User: The target is a bacterial GIY-YIG nuclease family protein: MARAFYVYILASETRELYVGITNNLARRLVQHRDGTDPYRYVFRHATTRLVHVETAGEARDAIQREKQLKGWTRRRKLALIEETNPAWDDLTVAWRIL

The starting antibody Fv, numbered sequentially along each chain, is: VH: QVQLVQSGAEVKKPGSSVKVSCKASGGSIRKFLISWVRQAPGQGLEWMGWILPILGITNYAQKFQGRVIITADESSNTAYMELNSLKSEDTAVYYCAKTATEEDGGIHRLFLNHLEIWGQGTMVTVSS VL: DIVLTQTPLSLPVSLGDQASISCRSSQSLLASNGNTYLHWYLQKPGQSPKLLIYKVSNRASGVPDRFSGSGSGTDFTLKISRVEAEDLGVYFCSQRLRLARATFGAGTKLELK

Computed backbone of the complex, before any changes:
Amino acid sequence: MARAFYVYILASETRELYVGITNNLARRLVQHRDGTDPYRYVFRHATTRLVHVETAGEARDAIQREKQLKGWTRRRKLALIEETNPAWDDLTVAWRIL
Amino acid sequence: QVQLVQSGAEVKKPGSSVKVSCKASGGSIRKFLISWVRQAPGQGLEWMGWILPILGITNYAQKFQGRVIITADESSNTAYMELNSLKSEDTAVYYCAKTATEEDGGIHRLFLNHLEIWGQGTMVTVSS
Amino acid sequence: DIVLTQTPLSLPVSLGDQASISCRSSQSLLASNGNTYLHWYLQKPGQSPKLLIYKVSNRASGVPDRFSGSGSGTDFTLKISRVEAEDLGVYFCSQRLRLARATFGAGTKLELK
Repeated sequence: MARAFYVYILASETRELYVGITNNLARRLVQHRDGTDPYRYVFRHATTRLVHVETAGEARDAIQREKQLKGWTRRRKLALIEETNPAWDDLTVAWRIL
Repeated sequence: QVQLVQSGAEVKKPGSSVKVSCKASGGSIRKFLISWVRQAPGQGLEWMGWILPILGITNYAQKFQGRVIITADESSNTAYMELNSLKSEDTAVYYCAKTATEEDGGIHRLFLNHLEIWGQGTMVTVSS
Repeated sequence: DIVLTQTPLSLPVSLGDQASISCRSSQSLLASNGNTYLHWYLQKPGQSPKLLIYKVSNRASGVPDRFSGSGSGTDFTLKISRVEAEDLGVYFCSQRLRLARATFGAGTKLELK
């Protein structure tokens, strides 16, 4: 079976951003919401809305993309999000992930 | 070569439901972003929703929210679109189509691409 | 919402004519990656739509070079240098820039005089 890797962006209600990577998006989103990883930025800043998702077939491509996005200015990350999600919808709801 | 073959024409009464199938060949439907588009007689094209089975996600146009259910069955390599509470204005040809996935540095952005492969269409007629 | 306005809605031609079809978008279709997500489909009589041109100017596989697309930002044009009988039908422009908001122009019917 082909593997899929996800590079995603979470947002708080005040639009503080978190960039993450996973091979199981649904499980990772549950972990973010439940606070089961207290050392993660998401838990400390309540960044729980899924606002952006990209996929890769290879882990190294997803890792490189995550590093790239983490290095972007906030303005550049906002532009990326708003290009496809201008309403800032929670994609877990809009896409029925959970 | 990817092909999409749809189920045959249907005649339905108002208030009933229809479920149109879209069988893929030449690739696994699990990896396809399948969109559903309809065309009323003499009218243009209207997007209804999509499914990407590998992620287990769907999205529906607001007009159809609550009436449409889009699913996929990987074992039969088939996508389905079910439209409930049919009205006469739902009389149309219903198409499934595969969305191209764009790669940039091995990254796919799912929502910026064209409909590269279309099914042949399924006429659904809703009449008393 | 992004609105695509096609002109003309009907374009009568003689075989061998040059034809030109316009599509105007209410918002820029330029994405942050430098691509412009404006596509053209041809629906021949009695058939499903088929991809003709993607991302403004790229011809789909098997599409003759008499078809060309151009434009940027909000204004786009499809040209046919010499219309043939197989080119008759309805041309739709389309965009897929926004989440859940794939839209189509109303179509331009290319028909014989």

Every structure and binding effect here is a model's prediction, with no assay behind it.

The first step swaps heavy histidine 108 to isoleucine and light leucine 99 to isoleucine. What happens?

Model: Predicted affinity rises, making this the best design so far. Heavy Ile108 keeps the backbone hydrogen bond to target Thr55, which needs no particular side chain. Light Ile99 trades a backbone bond with target Thr84 for one with Asp89, and adds Asn85 and Leu91 to its Trp95 contact. That broader fit may help, though neither swap is tested alone.

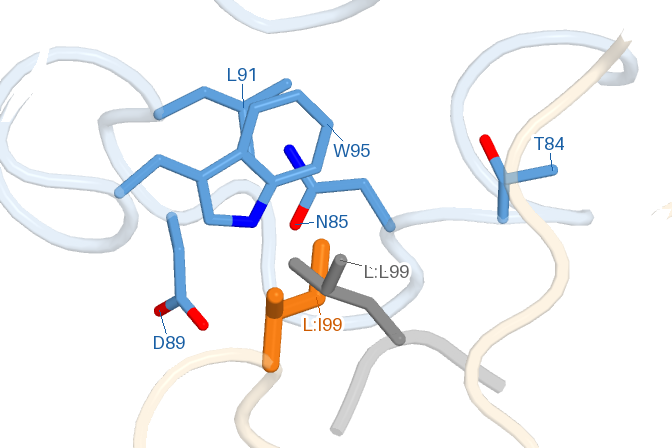
Light leucine 99 to isoleucine near target Asp89, Leu91 and Trp95, with the old side chain gray, the new one orange and target residues blue. Throughout, dashed lines are the polar contacts of just the one model drawn; the discussion ignores those that don't recur across predictions.

User: Next, heavy tryptophan 50 to phenylalanine and light alanine 100 to tyrosine?

Model: The pair is predicted to bind worse. Heavy Phe50 still meets target Trp95, and light Tyr100 reaches Asp89 as well as Ala94. However, heavy Leu112 loses target Trp95 and light Leu97 loses Ala87, so the new rings may unsettle their neighbours.

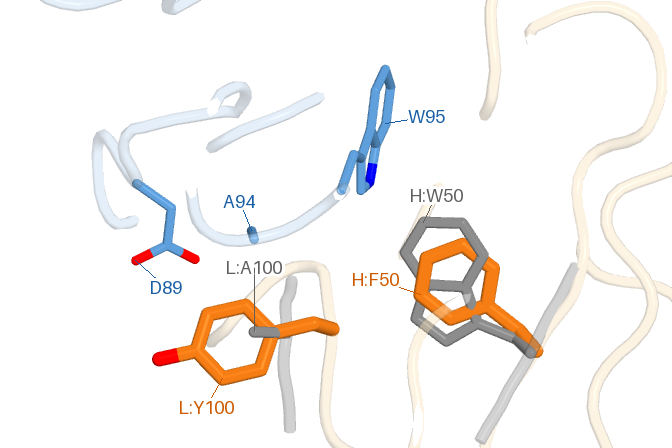
Light alanine 100 to tyrosine and heavy tryptophan 50 to phenylalanine, with target Asp89, Ala94 and Trp95.

User: What about heavy isoleucine 108 to leucine and arginine 109 to asparagine, with light arginine 98 to alanine and isoleucine 99 to valine?

Model: Computed binding goes down sharply, and the antibody cannot be placed reliably. Heavy Arg109 had a salt bridge to target Glu83, and light Arg98 one to Asp89. Removing these positive charges from an acidic surface is a plausible cause.

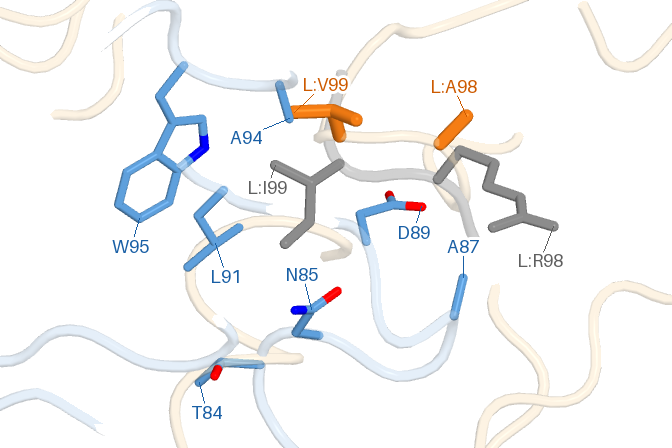
Light isoleucine 99 to valine and arginine 98 to alanine, overlaid on the earlier pose near target Ala87, Asp89 and Trp95.

User: And heavy isoleucine 107 to valine, with light leucine 97 to tyrosine and arginine 98 to proline?

Model: This is predicted to bind much more weakly. Heavy Val107 retains target Glu54, Asp61 and Arg65, which points suspicion toward the light chain. There, Tyr97 loses target Ala87, and Pro98, uncharged and rigid, gives up the Asp89 salt bridge.

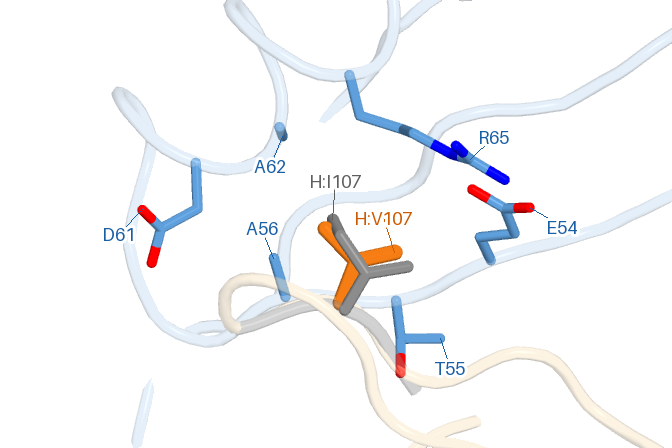
Heavy isoleucine 107 to valine beside target Glu54, Asp61 and Arg65.

User: How do heavy isoleucine 57 to threonine and light leucine 97 to valine fare?

Model: Predicted affinity holds about level, so neither is kept. Heavy Thr57 hydrogen-bonds to target Trp95's backbone and touches Arg96. Perhaps offsetting that, the shorter light Val97 only grazes target Pro86 and Ala87, and heavy Asn59 loses its bond to Ala94.

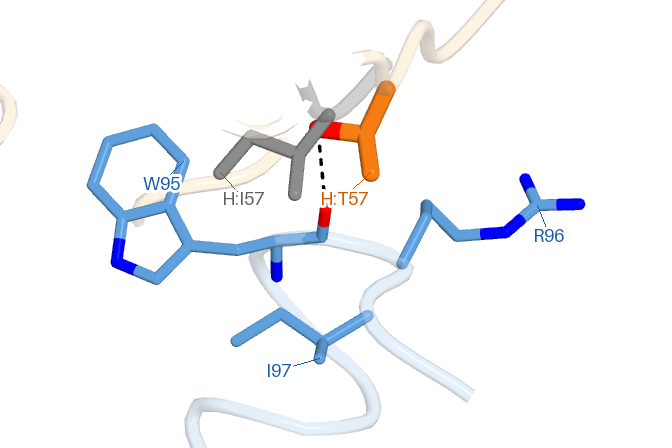
Heavy isoleucine 57 to threonine beside target Trp95, Arg96 and Ile97.

User: Suppose the heavy chain takes tryptophan 50 to methionine, leucine 110 to serine and leucine 112 to phenylalanine.

Model: The modelled interface deteriorates. All three originally lie against target Trp95, but after the swaps only heavy Phe112 does. Flexible methionine and small, polar serine probably leave that large ring less well covered.

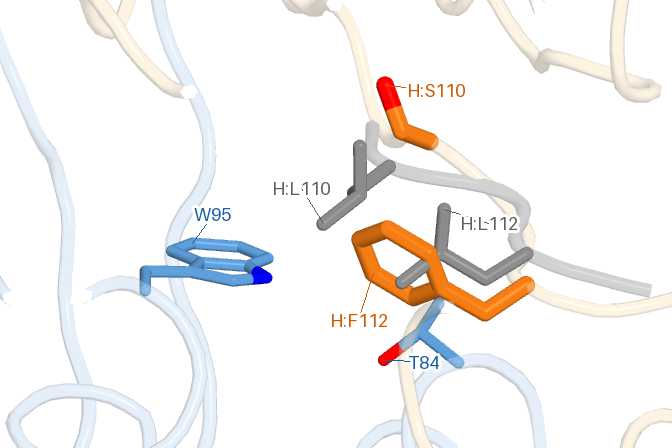
Heavy leucine 112 to phenylalanine and leucine 110 to serine, with target Thr84 and Trp95.

User: What of heavy glycine 106 to arginine, with light serine 32 to leucine, arginine 98 to serine and alanine 100 to glycine?

Model: Predicted affinity falls steeply, leaving no trustworthy pose. The swaps remove light Ser32's hydrogen-bonding hydroxyl near target Glu82 and light Arg98's charge near Asp89. Arginine may also fit poorly where heavy Gly106 skims target Asp61, but the causes cannot be separated.

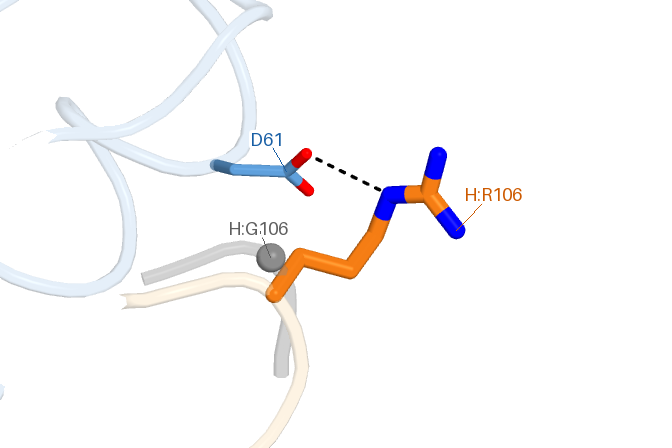
Heavy glycine 106 to arginine near target Asp61.

User: Now heavy isoleucine 57 to threonine and light leucine 97 to valine again, adding heavy alanine 100 to glutamate?

Model: The trio is predicted to bind more tightly and becomes the best design so far. Heavy Thr57 again bonds to target Trp95's backbone, while heavy Leu52, Ile54 and Leu55 gain Trp95, Thr55 and Ile97 respectively. Heavy Glu100 is the only difference from the fifth step, yet it has no steady target contact, so its apparent benefit may be indirect.

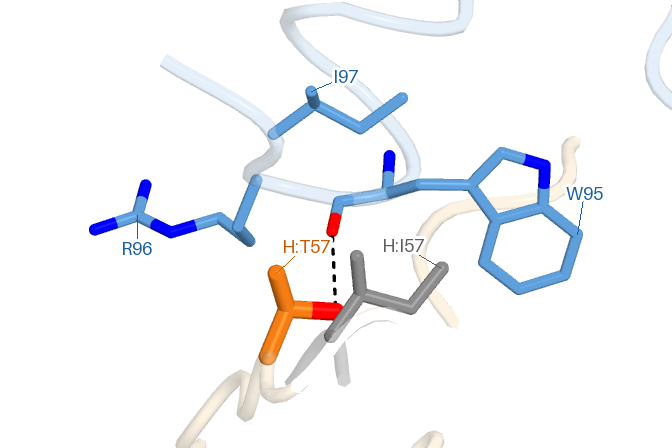
Heavy isoleucine 57 to threonine with target Trp95, Arg96 and Ile97.

User: Then heavy arginine 30 to lysine, leucine 55 to phenylalanine and arginine 109 to glycine, with light tyrosine 37 to leucine?

Model: The modelled interface deteriorates badly. Heavy Lys30 loses arginine's bond to target Ala2's backbone, and heavy Gly109 forfeits the Glu83 salt bridge and Leu80 contact. These losses seem to outweigh heavy Phe55 reaching target Leu25. Light Leu37 still touches target Pro86.

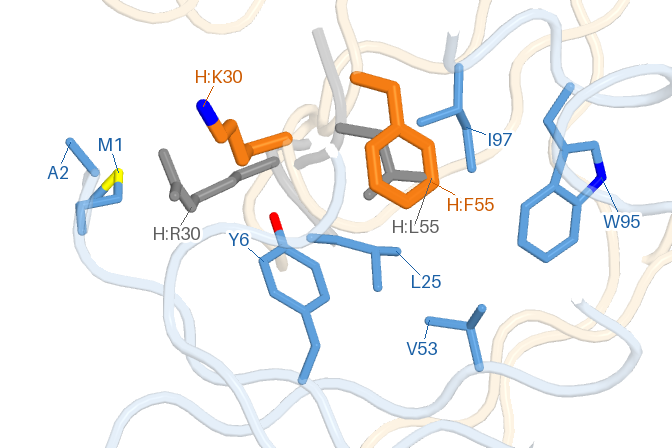
Heavy leucine 55 to phenylalanine and arginine 30 to lysine, with target Ala2, Tyr6, Leu25 and Trp95.

User: What about heavy tryptophan 50 to phenylalanine, with light arginine 96 to phenylalanine and alanine 100 to tyrosine?

Model: Computed binding is essentially unchanged, and the swaps are dropped. Light Tyr100 gains target Ala94 and heavy Asn59 bonds to it again, but light Ile99 loses Asp89, Leu91 and Ala94. Heavy Phe50 keeps only target Trp95, and light position 96 stays out of steady contact.

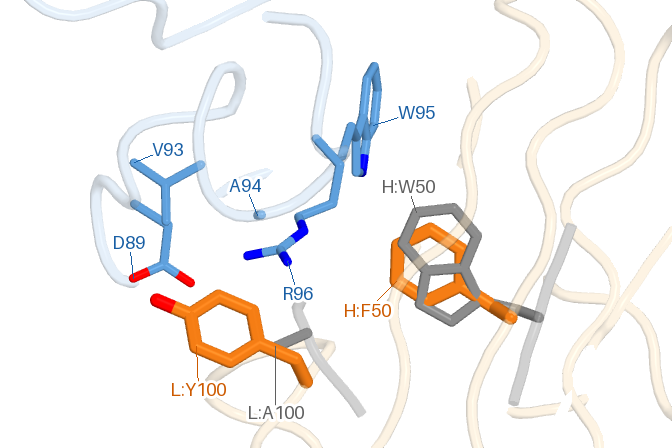
Heavy tryptophan 50 to phenylalanine and light alanine 100 to tyrosine, near target Ala94, Trp95 and Arg96.

User: And heavy leucine 55 to valine, arginine 109 to valine and phenylalanine 111 to leucine, with light isoleucine 99 to threonine?

Model: This is predicted to bind far worse. Heavy Val55 loses target Tyr6, heavy Val109 the Glu83 salt bridge, and heavy Leu111 Thr84. Light Thr99 adds a hydrogen bond to target Asp89 but leaves Ala94 and Trp95. The smaller side chains probably cover too little surface.

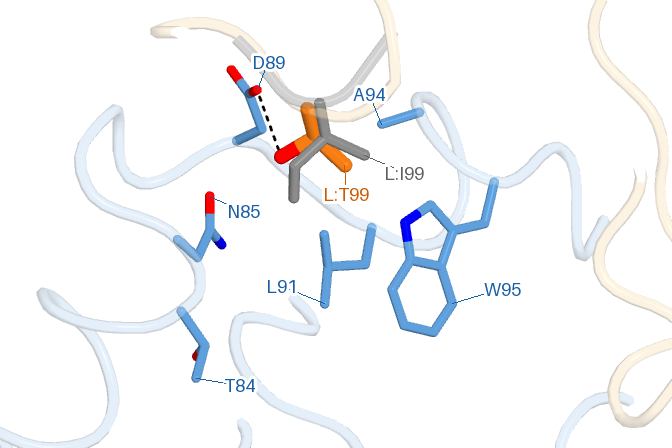
Light isoleucine 99 to threonine near target Asp89, Leu91 and Trp95.

User: How about heavy isoleucine 54 to leucine and light arginine 98 to glutamine?

Model: Computed binding goes down. Heavy Leu54 keeps the backbone bond to target Tyr6 but loses Ala4. Neutral light Gln98 cannot form the salt bridge and merely brushes target Asp89, again suggesting that the charge helps.

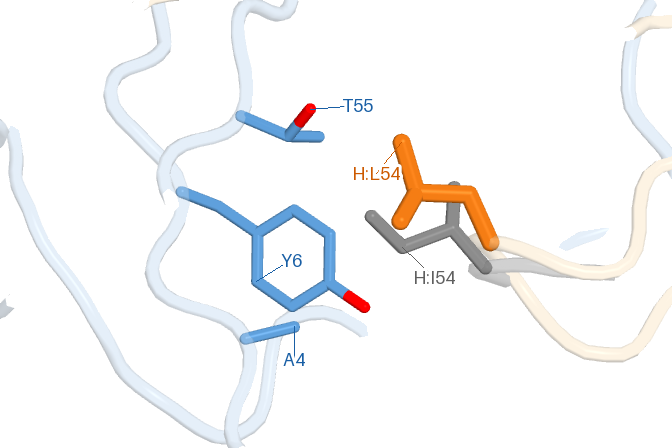
Heavy isoleucine 54 to leucine beside target Ala4, Tyr6 and Thr55.

User: Next, heavy threonine 57 to proline and light asparagine 33 to aspartate?

Model: Predicted affinity falls a long way. Heavy Pro57, with no hydrogen to donate, loses the bond to target Trp95's backbone. Light Asp33 loses the bond to target Glu82's backbone, and its negative charge likely sits poorly near Glu82 and Glu83.

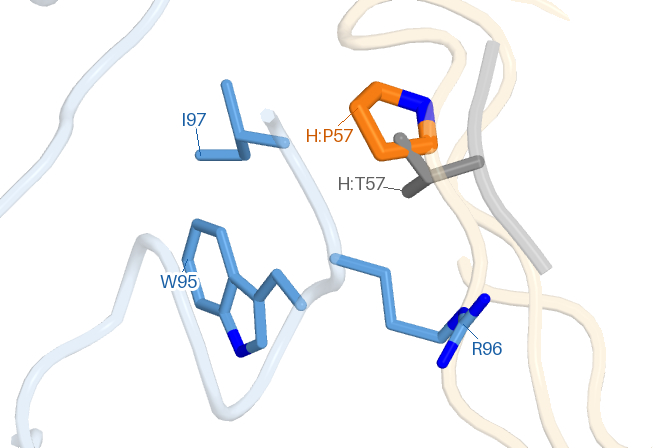
Heavy threonine 57 to proline beside target Trp95, Arg96 and Ile97.

User: What about heavy tryptophan 50 to phenylalanine and leucine 112 to histidine, with light isoleucine 99 to aspartate and alanine 100 to tyrosine?

Model: The modelled interface improves, giving a new best design so far. Heavy His112 leaves target Trp95 to touch Pro86 and form a backbone bond with Thr84, while light Tyr100 joins heavy Phe50 against Trp95. Light Asp99 keeps its backbone bond to target Asp89 despite their like charges. The Phe50 and Tyr100 pair brought no gain earlier, so the accompanying swaps probably matter.

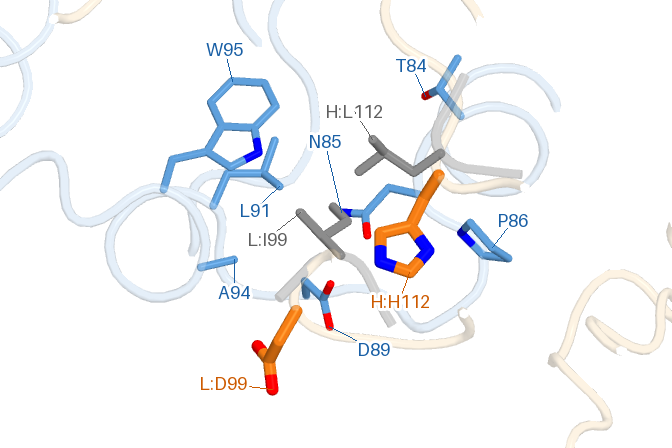
Light isoleucine 99 to aspartate and heavy leucine 112 to histidine, with target Thr84, Pro86, Asp89 and Trp95.

User: And heavy arginine 30 to isoleucine with heavy threonine 57 to phenylalanine?

Model: They are predicted to bind much more weakly. Heavy Ile30 loses the bonds to the backbone of target Ala2 and Arg3. Heavy Phe57 rests against target Trp95, Arg96 and Ile97 but makes no hydrogen bond. Nonpolar contact apparently fails to replace these polar links.

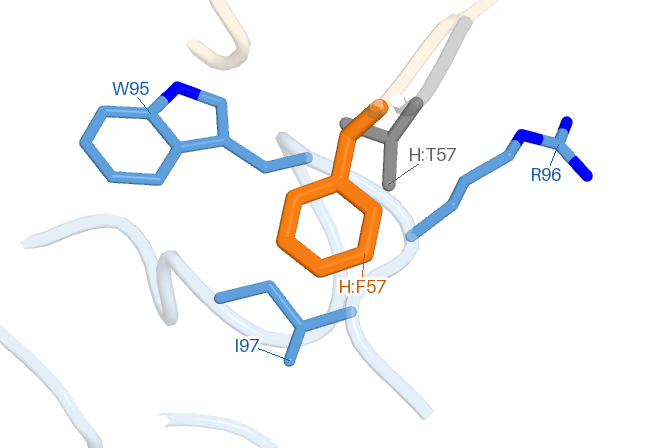
Heavy threonine 57 to phenylalanine beside target Trp95, Arg96 and Ile97.

User: What follows from heavy glycine 106 to valine and isoleucine 108 to methionine, with light tyrosine 37 to histidine?

Model: Predicted affinity falls. Heavy Met108 keeps the backbone bond to target Thr55, and light His37 stays on Pro86. Heavy Val106 now touches target Asp61 while heavy Ile107 loses it, hinting that a side chain at 106 shifts the loop.

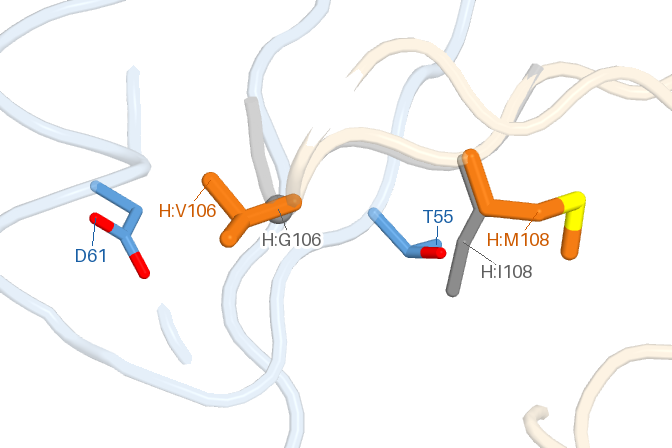
Heavy glycine 106 to valine and isoleucine 108 to methionine, with target Thr55 and Asp61.

User: How do heavy leucine 52 to alanine and light asparagine 33 to serine do?

Model: Computed binding goes down heavily. Heavy Ala52 no longer reaches target Trp95, and light Ser33 touches Glu82 without bonding to its backbone. Both side chains are probably too short.

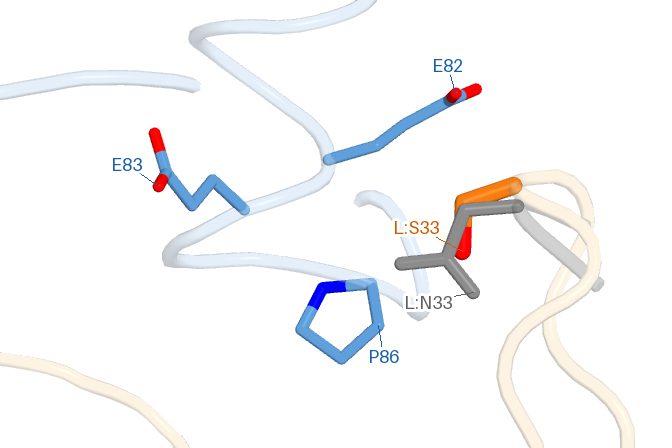
Light asparagine 33 to serine near target Glu82, Glu83 and Pro86.

User: And heavy glycine 106 to serine, with light asparagine 33 to glycine and tyrosine 100 to arginine?

Model: The variant is predicted to bind far worse, although heavy Ser106 gains a hydrogen bond to target Asp61. Light Gly33 loses the Glu82 bond, and light Arg100 leaves target Trp95 and brings its charge near Arg96, where repulsion is likely.

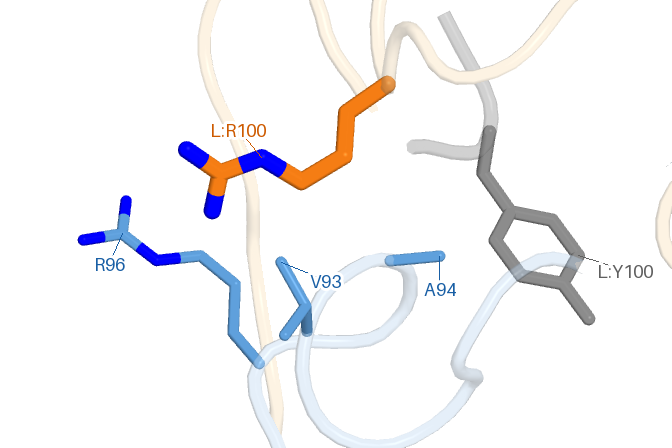
Light tyrosine 100 to arginine near target Val93, Ala94 and Arg96, with the earlier antibody overlaid on the new pose.

User: Which design is best overall, and what does this target want?

Model: The design from the fourteenth step is predicted to bind far better than the start, with a confidently modelled interface: VH: QVQLVQSGAEVKKPGSSVKVSCKASGGSIRKFLISWVRQAPGQGLEWMGFILPILGTTNYAQKFQGRVIITADESSNTAYMELNSLKSEDTAVYYCAKTETEEDGGIIRLFHNHLEIWGQGTMVTVSS VL: DIVLTQTPLSLPVSLGDQASISCRSSQSLLASNGNTYLHWYLQKPGQSPKLLIYKVSNRASGVPDRFSGSGSGTDFTLKISRVEAEDLGVYFCSQRVRDYRATFGAGTKLELK

It carries heavy Phe50, Thr57, Glu100, Ile108 and His112, and light Val97, Asp99 and Tyr100.

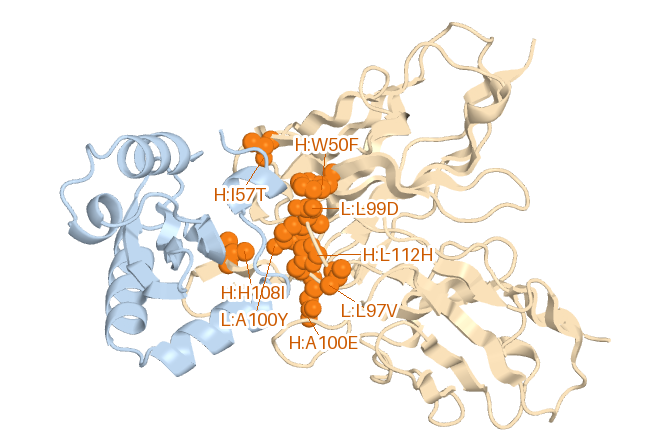
The final complex, with the target pale blue, the antibody pale orange and side chains changed from the start as orange spheres.

The predictions favor surrounding target Trp95 with large hydrophobic or aromatic side chains: heavy Phe50, Leu52, Leu55 and Leu110, and light Tyr100. Around them, they favor hydrogen-bond donors facing the target's backbone: heavy Arg30 at Ala2 and Arg3, heavy Thr57 at Trp95, heavy Asn59 at Ala94, and light Asn33 at Glu82. Heavy Ile108 and His112 pair backbone to backbone with target Thr55 and Thr84.

They also favor arginine at heavy 109, now bridging to target Glu54, and at light 98, although its earlier Asp89 bridge is not seen in the final design. Glycine is preferred at heavy 106. They weigh against shrinking heavy 52, 55 or 110, replacing light Asn33, and putting positive charge at light 100 beside target Arg96. Since the swaps came in groups, these single-position preferences remain inferences.